A minibinder against an Escherichia universal stress protein

The starting design is an 80-residue helical minibinder that rests mainly its first and fourth helices on the target, a universal stress protein from Escherichia. All structures and binding outcomes here are model predictions, not measurements.

Target sequence: MIYKNIAVAVAGQDDDTILINKARALAEQNDAYLTIIHIDDINEKMGHGIYMPSCEDVIYGIRTHNREHIQKLASDICNKKLKIRIVPGEMPLSLVKVVNEEQCDLLICGHHQSFIHKLLPSCRELINSLSVNILVIPLP

Starting binder: GLREEKERILRRFFEHFEREGARLAARTDDPDAELDFDRFLGEDPEAAELSRRMMELFDLPYSEVKLMGKIMFKKALRNR

The predicted pose of the binder on its target:
């Protein structure tokens, strides 16, 4: 029984199921609280200086889809120890903030192996910013 | 600069999928038709290139670019 407050960071994508299933298993084995965290960083990624027709519609559609996806994945979990945090912000800073606010002692996050050269700087910054254990799950 | 290139690729991407939605709207009355994004990219080299450029320029995963394309397709399909 090592962990008591487990966080899992999800991106609102199909492979979030892999992350959530592993996080559920660990939370059950440890009788731990589980917080599903999604940082909504679409504004940061799209750039604040780009003005295009339909950008607002696309951003709204993405946000709506991702919220519904996460809520659907969580709806089958009947557990008083489950919390969902969907927070607008930027990676990795906003994730660090939520992990600290929830007093998590493990963070589970995914890593797409096909984008490893783009994710290494983010992983390094996350490791340098957190004092909790991090479990990185490779995703296809 | 980089900002202008991002705007150009974003515009081309949106217009390409909007055009595909408009083409389907001219051929069918089904307002709920779904774009098979993976198949469309396999059949349309420009869609595949624009999608790759979106991922590179905006640091976006494939799944988000796919969702953007599907949103633009559906918007055009339903605005007939």
């Amino acid at each position: 029984m090592i962990y008591k407050n487990i966080a899992v960071a999800v991106a609102g994508q199909d492979d979030d199921t892999i992350l959530i299933n592993k996080a559920r298993a660990l939370a059950e084995q440890n009788d731990a609280y589980l917080t599903i965290i999604h940082i909504d960083d679409i504004n940061e990624k799209m750039g604040h200086g780009i003005y295009m027709p339909s950008c607002e519609d696309v951003i709204y559609g993405i946000r709506t889809h991702n919220r519904e996806h996460i809520q659907k994945l969580a709806s089958d979990i009947c557990n008083k120890k489950l919390k969902i945090r969907i927070v607008p912000g930027e990676m990795p800073l906003s994730l660090v903030k939520v992990v600290n606010e929830e007093q998590c002692d493990l963070l589970i996050c995914g890593h797409h192996q096909s984008f490893i050269h783009k994710l290494l700087p983010s992983c390094r910054e996350l490791i340098n910013s957190l004092s909790v254990n991090i479990l990185v799950i490779p995703l296809p | 600069g980089l900002r202008e290139e991002k705007e150009r690729i974003l515009r081309r991407f949106f217009e390409h999928f909007e055009r595909e939605g408009a083409r389907l709207a001219a051929r069918t009355d089904d307002p709920d038709a779904e774009l098979d994004f993976d198949r469309f990219l396999g059949e349309d080299p420009e869609a595949a290139e624009l999608s790759r450029r979106m991922m590179e320029l905006f640091d976006l995963p494939y799944s988000e670019v796919k969702l953007m394309g599907k949103i633009m397709f559906k918007k055009a399909l339903r605005n007939r």

From the binder's first helix, L10 and F14 lie against target M52, with L10 also reaching M46 and F14 reaching S54, C55 and V58. From its fourth, L67, M68, I71 and M72 cover a largely nonpolar surface around target V58 and I62. At the edges, binder S63 hydrogen-bonds to target Q13, and binder K75 pairs with target D57. Each variant is made from the template, the best design so far.

Once L to Q at position 10 is introduced, binding is expected to decrease relative to the template. The leucine, in the first helix, lies against target M46 and M52, while glutamine keeps only M46. Its amide probably gives up nonpolar contact without finding a hydrogen bond in return.

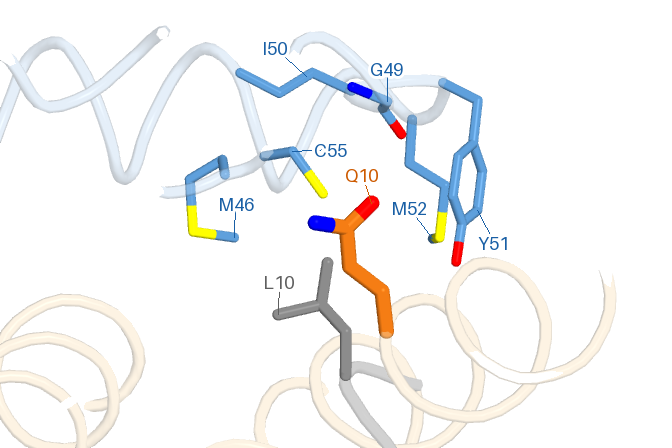
L to Q at position 10 near target M46 and M52, with the old side chain gray, the new one orange and target residues blue. The close-ups each come from a single predicted structure, whose polar contacts are dashed; the text follows the consensus of the predictions, so the two can differ.

Combining R to P at 11, F to M at 14, S to E at 63 and I to A at 71 likely makes a looser binder. Residues 14 and 71 now reach only target V58, and E63 trades the hydrogen bond to target Q13 for a like charge near D14. Proline may also strain the first helix, so there are several suspects.

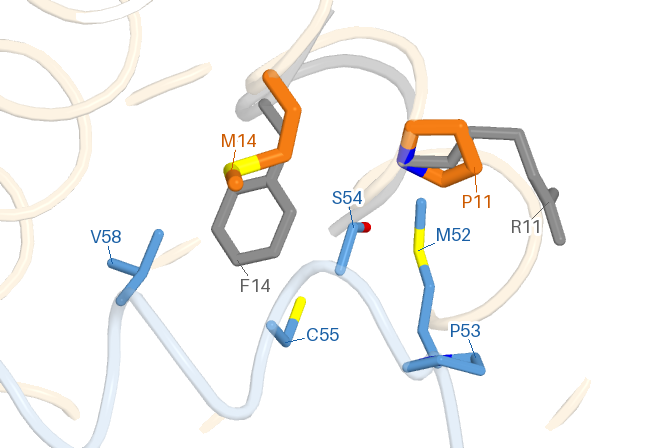
F to M at 14 and R to P at 11, with target M52, S54, C55 and V58.

For the variant with E to R at 7, F to S at 14, F to H at 58 and P to M at 61, predicted affinity falls. Serine seems too small to replace the ring at 14 and only grazes target S54. In the third helix, H58 hydrogen-bonds to the backbone of target K45 but abandons the packing on M46 and I50.

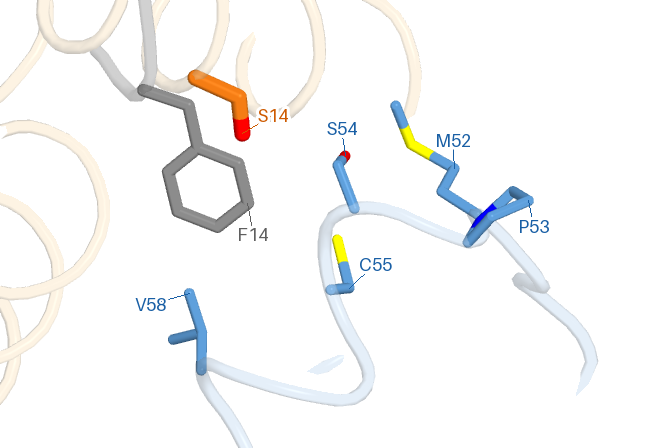
F to S at 14, with target M52, S54, C55 and V58.

When R to H at 3, R to M at 11, P to N at 61 and M to L at 68 enter the template, predicted binding declines sharply. H3 and M11 preserve their predecessors' contacts, and N61 moves from target Q13 to F115. M68 spans target M46, V58 and I62, whereas the shorter, branched leucine reaches only I62, plausibly the costliest change.

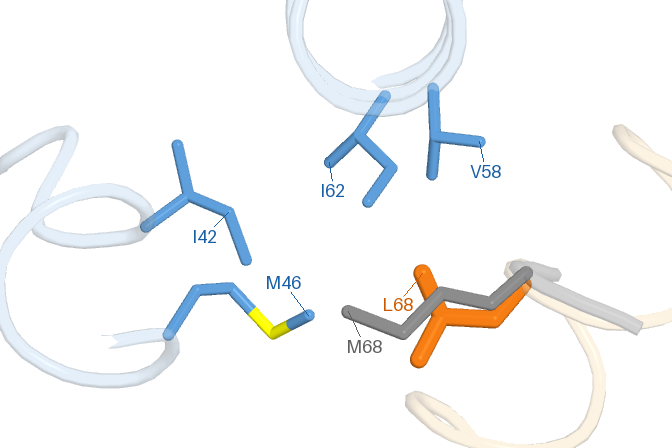
M to L at 68, with target M46, V58 and I62.

With S to N at 63, M to V at 68, M to E at 72 and K to Y at 75, the binder is expected to bind far less avidly. The model cannot place it reliably, so there are no new contacts to read. Chemically, these fourth-helix mutations shrink one packing residue, charge another and remove the partner of target D57.

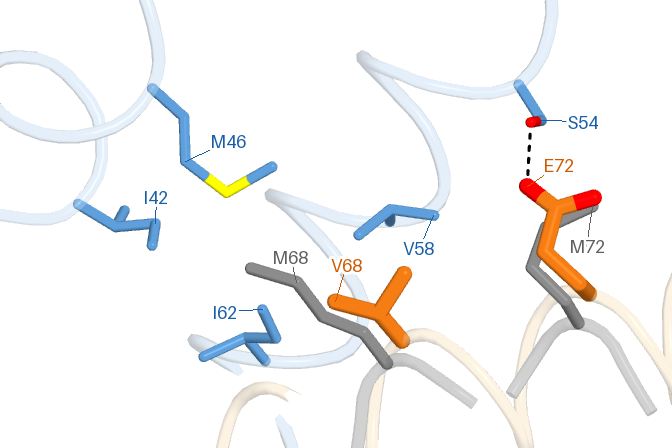
M to V at 68 and M to E at 72, with target M46, S54, V58 and I62.

The variant with R to S at 3, K to F at 6, F to R at 14 and I to L at 71 looks, in prediction, much worse than the template. Again no trustworthy pose emerges. Arginine at 14 would push a charge against target M52, C55 and V58, which may be part of the trouble.

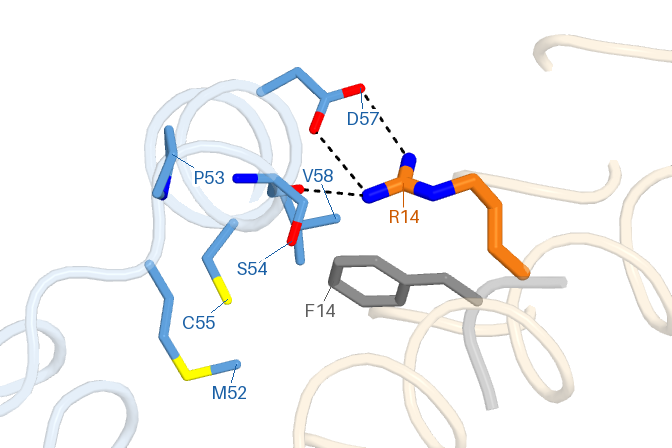
F to R at 14, with target M52, C55 and V58.

With E to Q at position 7 in place, binding is expected to stay about level. This first-helix residue exchanges packing on target I50 for a hydrogen bond to the backbone of Y51, and binder D59 pairs with target K118. The gains and losses apparently cancel, and the template stays as it is.

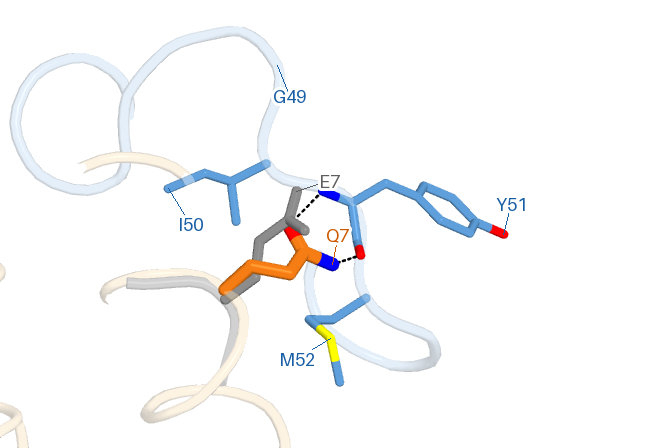
E to Q at 7, with target I50 and Y51.

Together, E to D at 64, L to F at 67, M to E at 68 and I to L at 71 likely make a far looser binder. No dependable pose is found. Putting a carboxylate where M68 meets target M46, V58 and I62 should be expensive, although its neighbours change too.

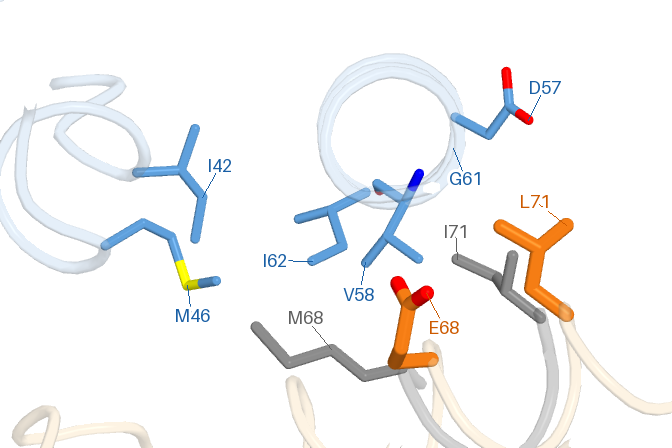
M to E at 68 and I to L at 71, laid onto the earlier pose, with target M46, V58, G61 and I62.

For L to V at position 41, predicted affinity is about unchanged. Neither side chain makes lasting contact with the target from this spot in the second helix, which probably explains the indifference. The leucine stays.

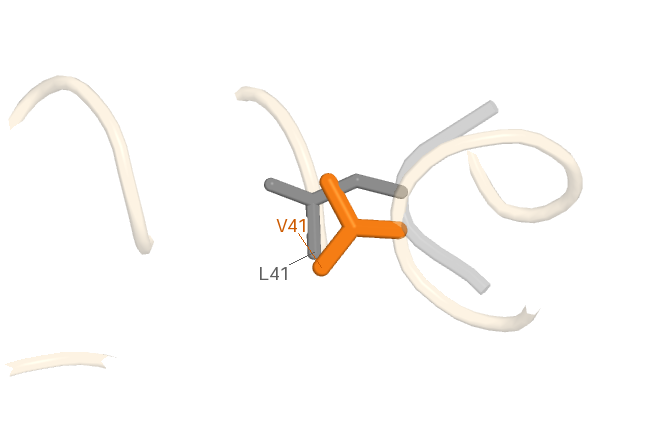
L to V at 41, with no target residue close enough to draw.

When E to T at 7, F to V at 14, M to W at 68 and I to M at 71 are introduced, modelled binding drops steeply. V14 merely brushes target S54 and C55, and residues 14, 68 and 71 all lose target V58. Every new side chain at those three positions is hydrophobic, so shape seems to matter as well as greasiness.

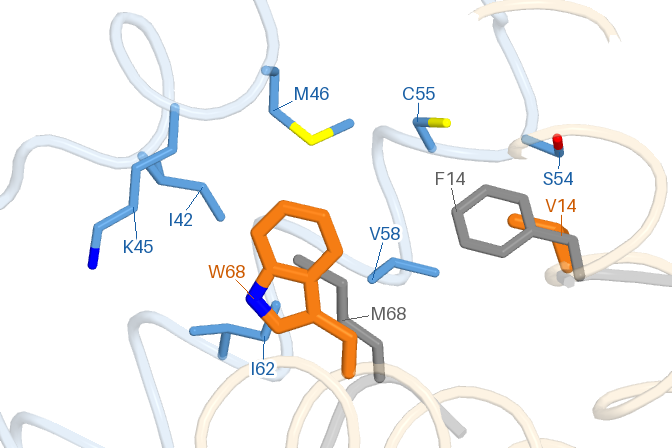
M to W at 68 and F to V at 14, with target M46, C55, V58 and I62.

With R to L at 11, F to M at 14, E to S at 64 and L to A at 67, the binder is predicted to bind less avidly. M14 holds only target S54, and A67 largely lets go of target I62 and H65. S64 picks up I62, but both helices lose packing, the likely cost.

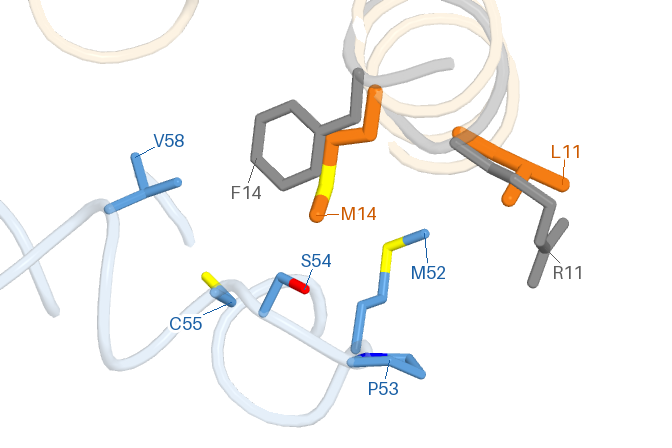
F to M at 14 and R to L at 11, with target M52, S54, C55 and V58.

The variant with L to K at position 10 looks like a better binder in the model. Where leucine only packs, lysine hydrogen-bonds to the backbone of target M46 and H48 while lying along M52 and C55. Its long chain seems to supply the packing and the reach to backbone carbonyls that glutamine lacked. Binder E18 also gains a hydrogen bond to target S54. This becomes the template.

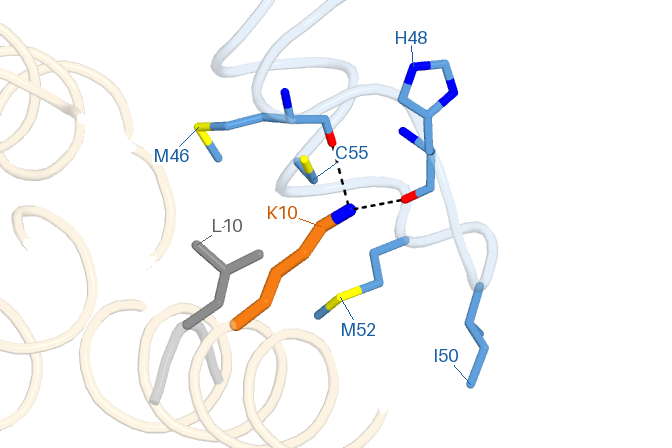
L to K at 10, with target M46, H48, M52 and C55.

Once E to P at 64, L to E at 67, I to V at 71 and M to Q at 72 are added, binding is expected to decrease greatly. The binder shifts, residues 67 and 71 leave target I62, and Q72 leaves target V58. Polar substitutions and a proline probably unsettle the fourth helix's nonpolar face.

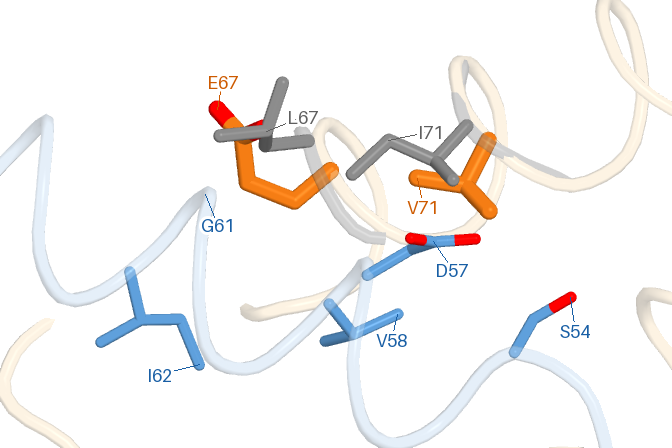
I to V at 71 and L to E at 67, with the old binder laid onto the new pose beside target V58, G61 and I62.

E to Q at position 7, now on the K10 template, likely makes a much looser binder. Q7 settles on target I50, which E7 only skims, while binder K10 loses its hydrogen bond to target H48 and binder E18 loses target S54. Those losses may contribute, but hardly explain so large a drop. The same mutation was neutral alongside L10, so context matters.

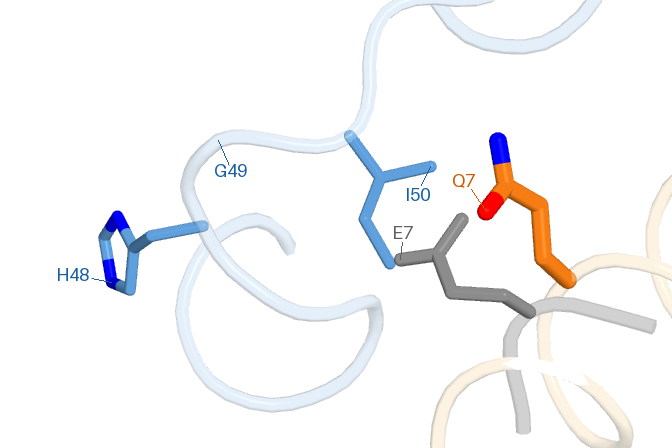
E to Q at 7, with target H48, G49 and I50.

For E to R at position 64, predicted affinity stays roughly level. The glutamate, early in the fourth helix, hardly engages the target, while arginine lies against target I42 and I62 without forming a salt bridge. That packing alone seems to add little, and the mutation is not kept.

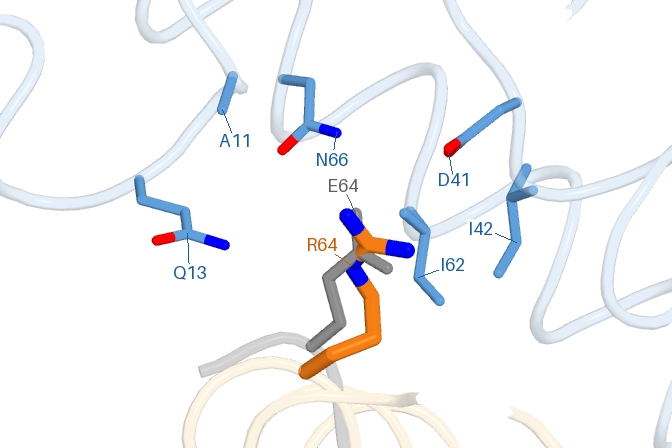
E to R at 64, with target D41, I42 and I62.

When E to Q at 7, L to F at 60, E to R at 64 and K to R at 75 go in together, predicted binding improves. Q7 hydrogen-bonds to the backbone of target H48. In the loop, F60 covers target I42, K45 and M46, where leucine meets only M46, and neighbouring D59 pairs with target K45 and K118. R64 now forms a salt bridge with target D41, and R75 keeps D57 while adding packing on S54. Broader packing and matched charges plausibly work together, but no single mutation can take the credit, and neither Q7 nor R64 helped alone. All four pass into the template.

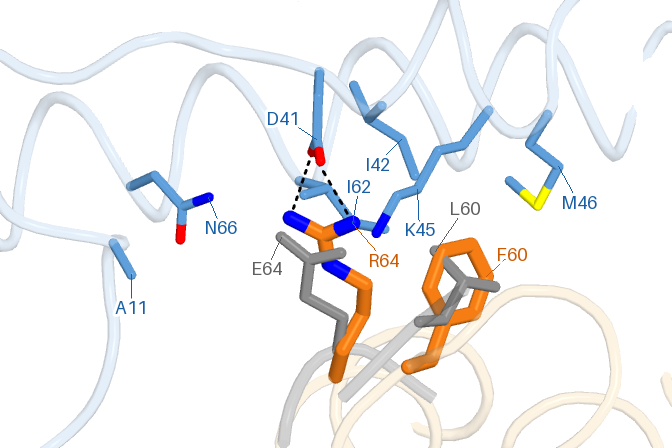
E to R at 64 and L to F at 60, with target D41, I42, K45 and M46.

With F to M at 14, D to E at 59, R to K at 64 and L to F at 67, the binder is expected to bind far less avidly. The pose moves, M14 loses target M46, and the salt bridges from 59 to target K45 and K118 and from 64 to target D41 vanish. Both charges are conserved, which suggests that side-chain geometry counts too.

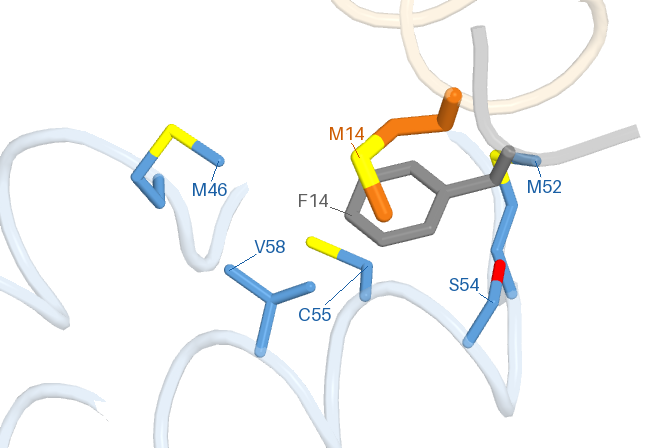
F to M at 14, with target M46, M52, C55 and V58.

The variant with Q to F at 7, F to M at 14, E to D at 18 and L to A at 67 looks considerably worse in the model. F7 swaps the hydrogen bond to target H48 for packing on I50 and M52, M14 again misses target M46, and A67 loses target I62. The new packing apparently cannot make up for these losses.

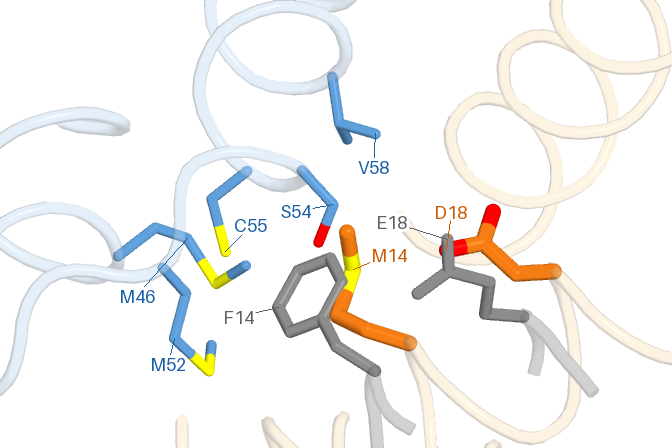
F to M at 14 and E to D at 18, with target M46, M52, S54 and V58.

The best design overall carries Q7, K10, F60, R64 and R75. It is predicted to bind far better than the start, and its interface is modelled with confidence.

Final binder: GLREEKQRIKRRFFEHFEREGARLAARTDDPDAELDFDRFLGEDPEAAELSRRMMELFDFPYSRVKLMGKIMFKRALRNR

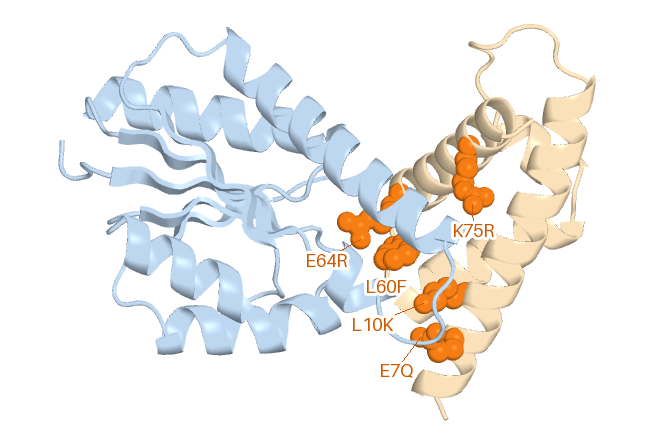
The final complex, with the target pale blue, the binder pale orange and side chains that differ from the start as orange spheres.

The predictions favor a closely fitted nonpolar core over target M46, V58 and I62: an aromatic ring at binder position 14, a flexible methionine at 68, and aliphatic L67 and I71, flanked by F58, F60 and M72. Every variant that replaces residue 14, 67, 68 or 71 fares worse, though always alongside other mutations.

Around that core, they favor polar groups that reach specific partners. The clearest case is lysine at binder position 10, bonding to the backbone of target M46 and H48. The best design also matches binder Q7 with target H48, D59 with K45 and K118, S63 with Q13, R64 with D41 and R75 with D57, though their separate worth is uncertain. The predictions argue against shrinking or charging the core, placing proline in the contacting helices, and assuming that a conservative swap is harmless or that a mutation behaves alike on every template.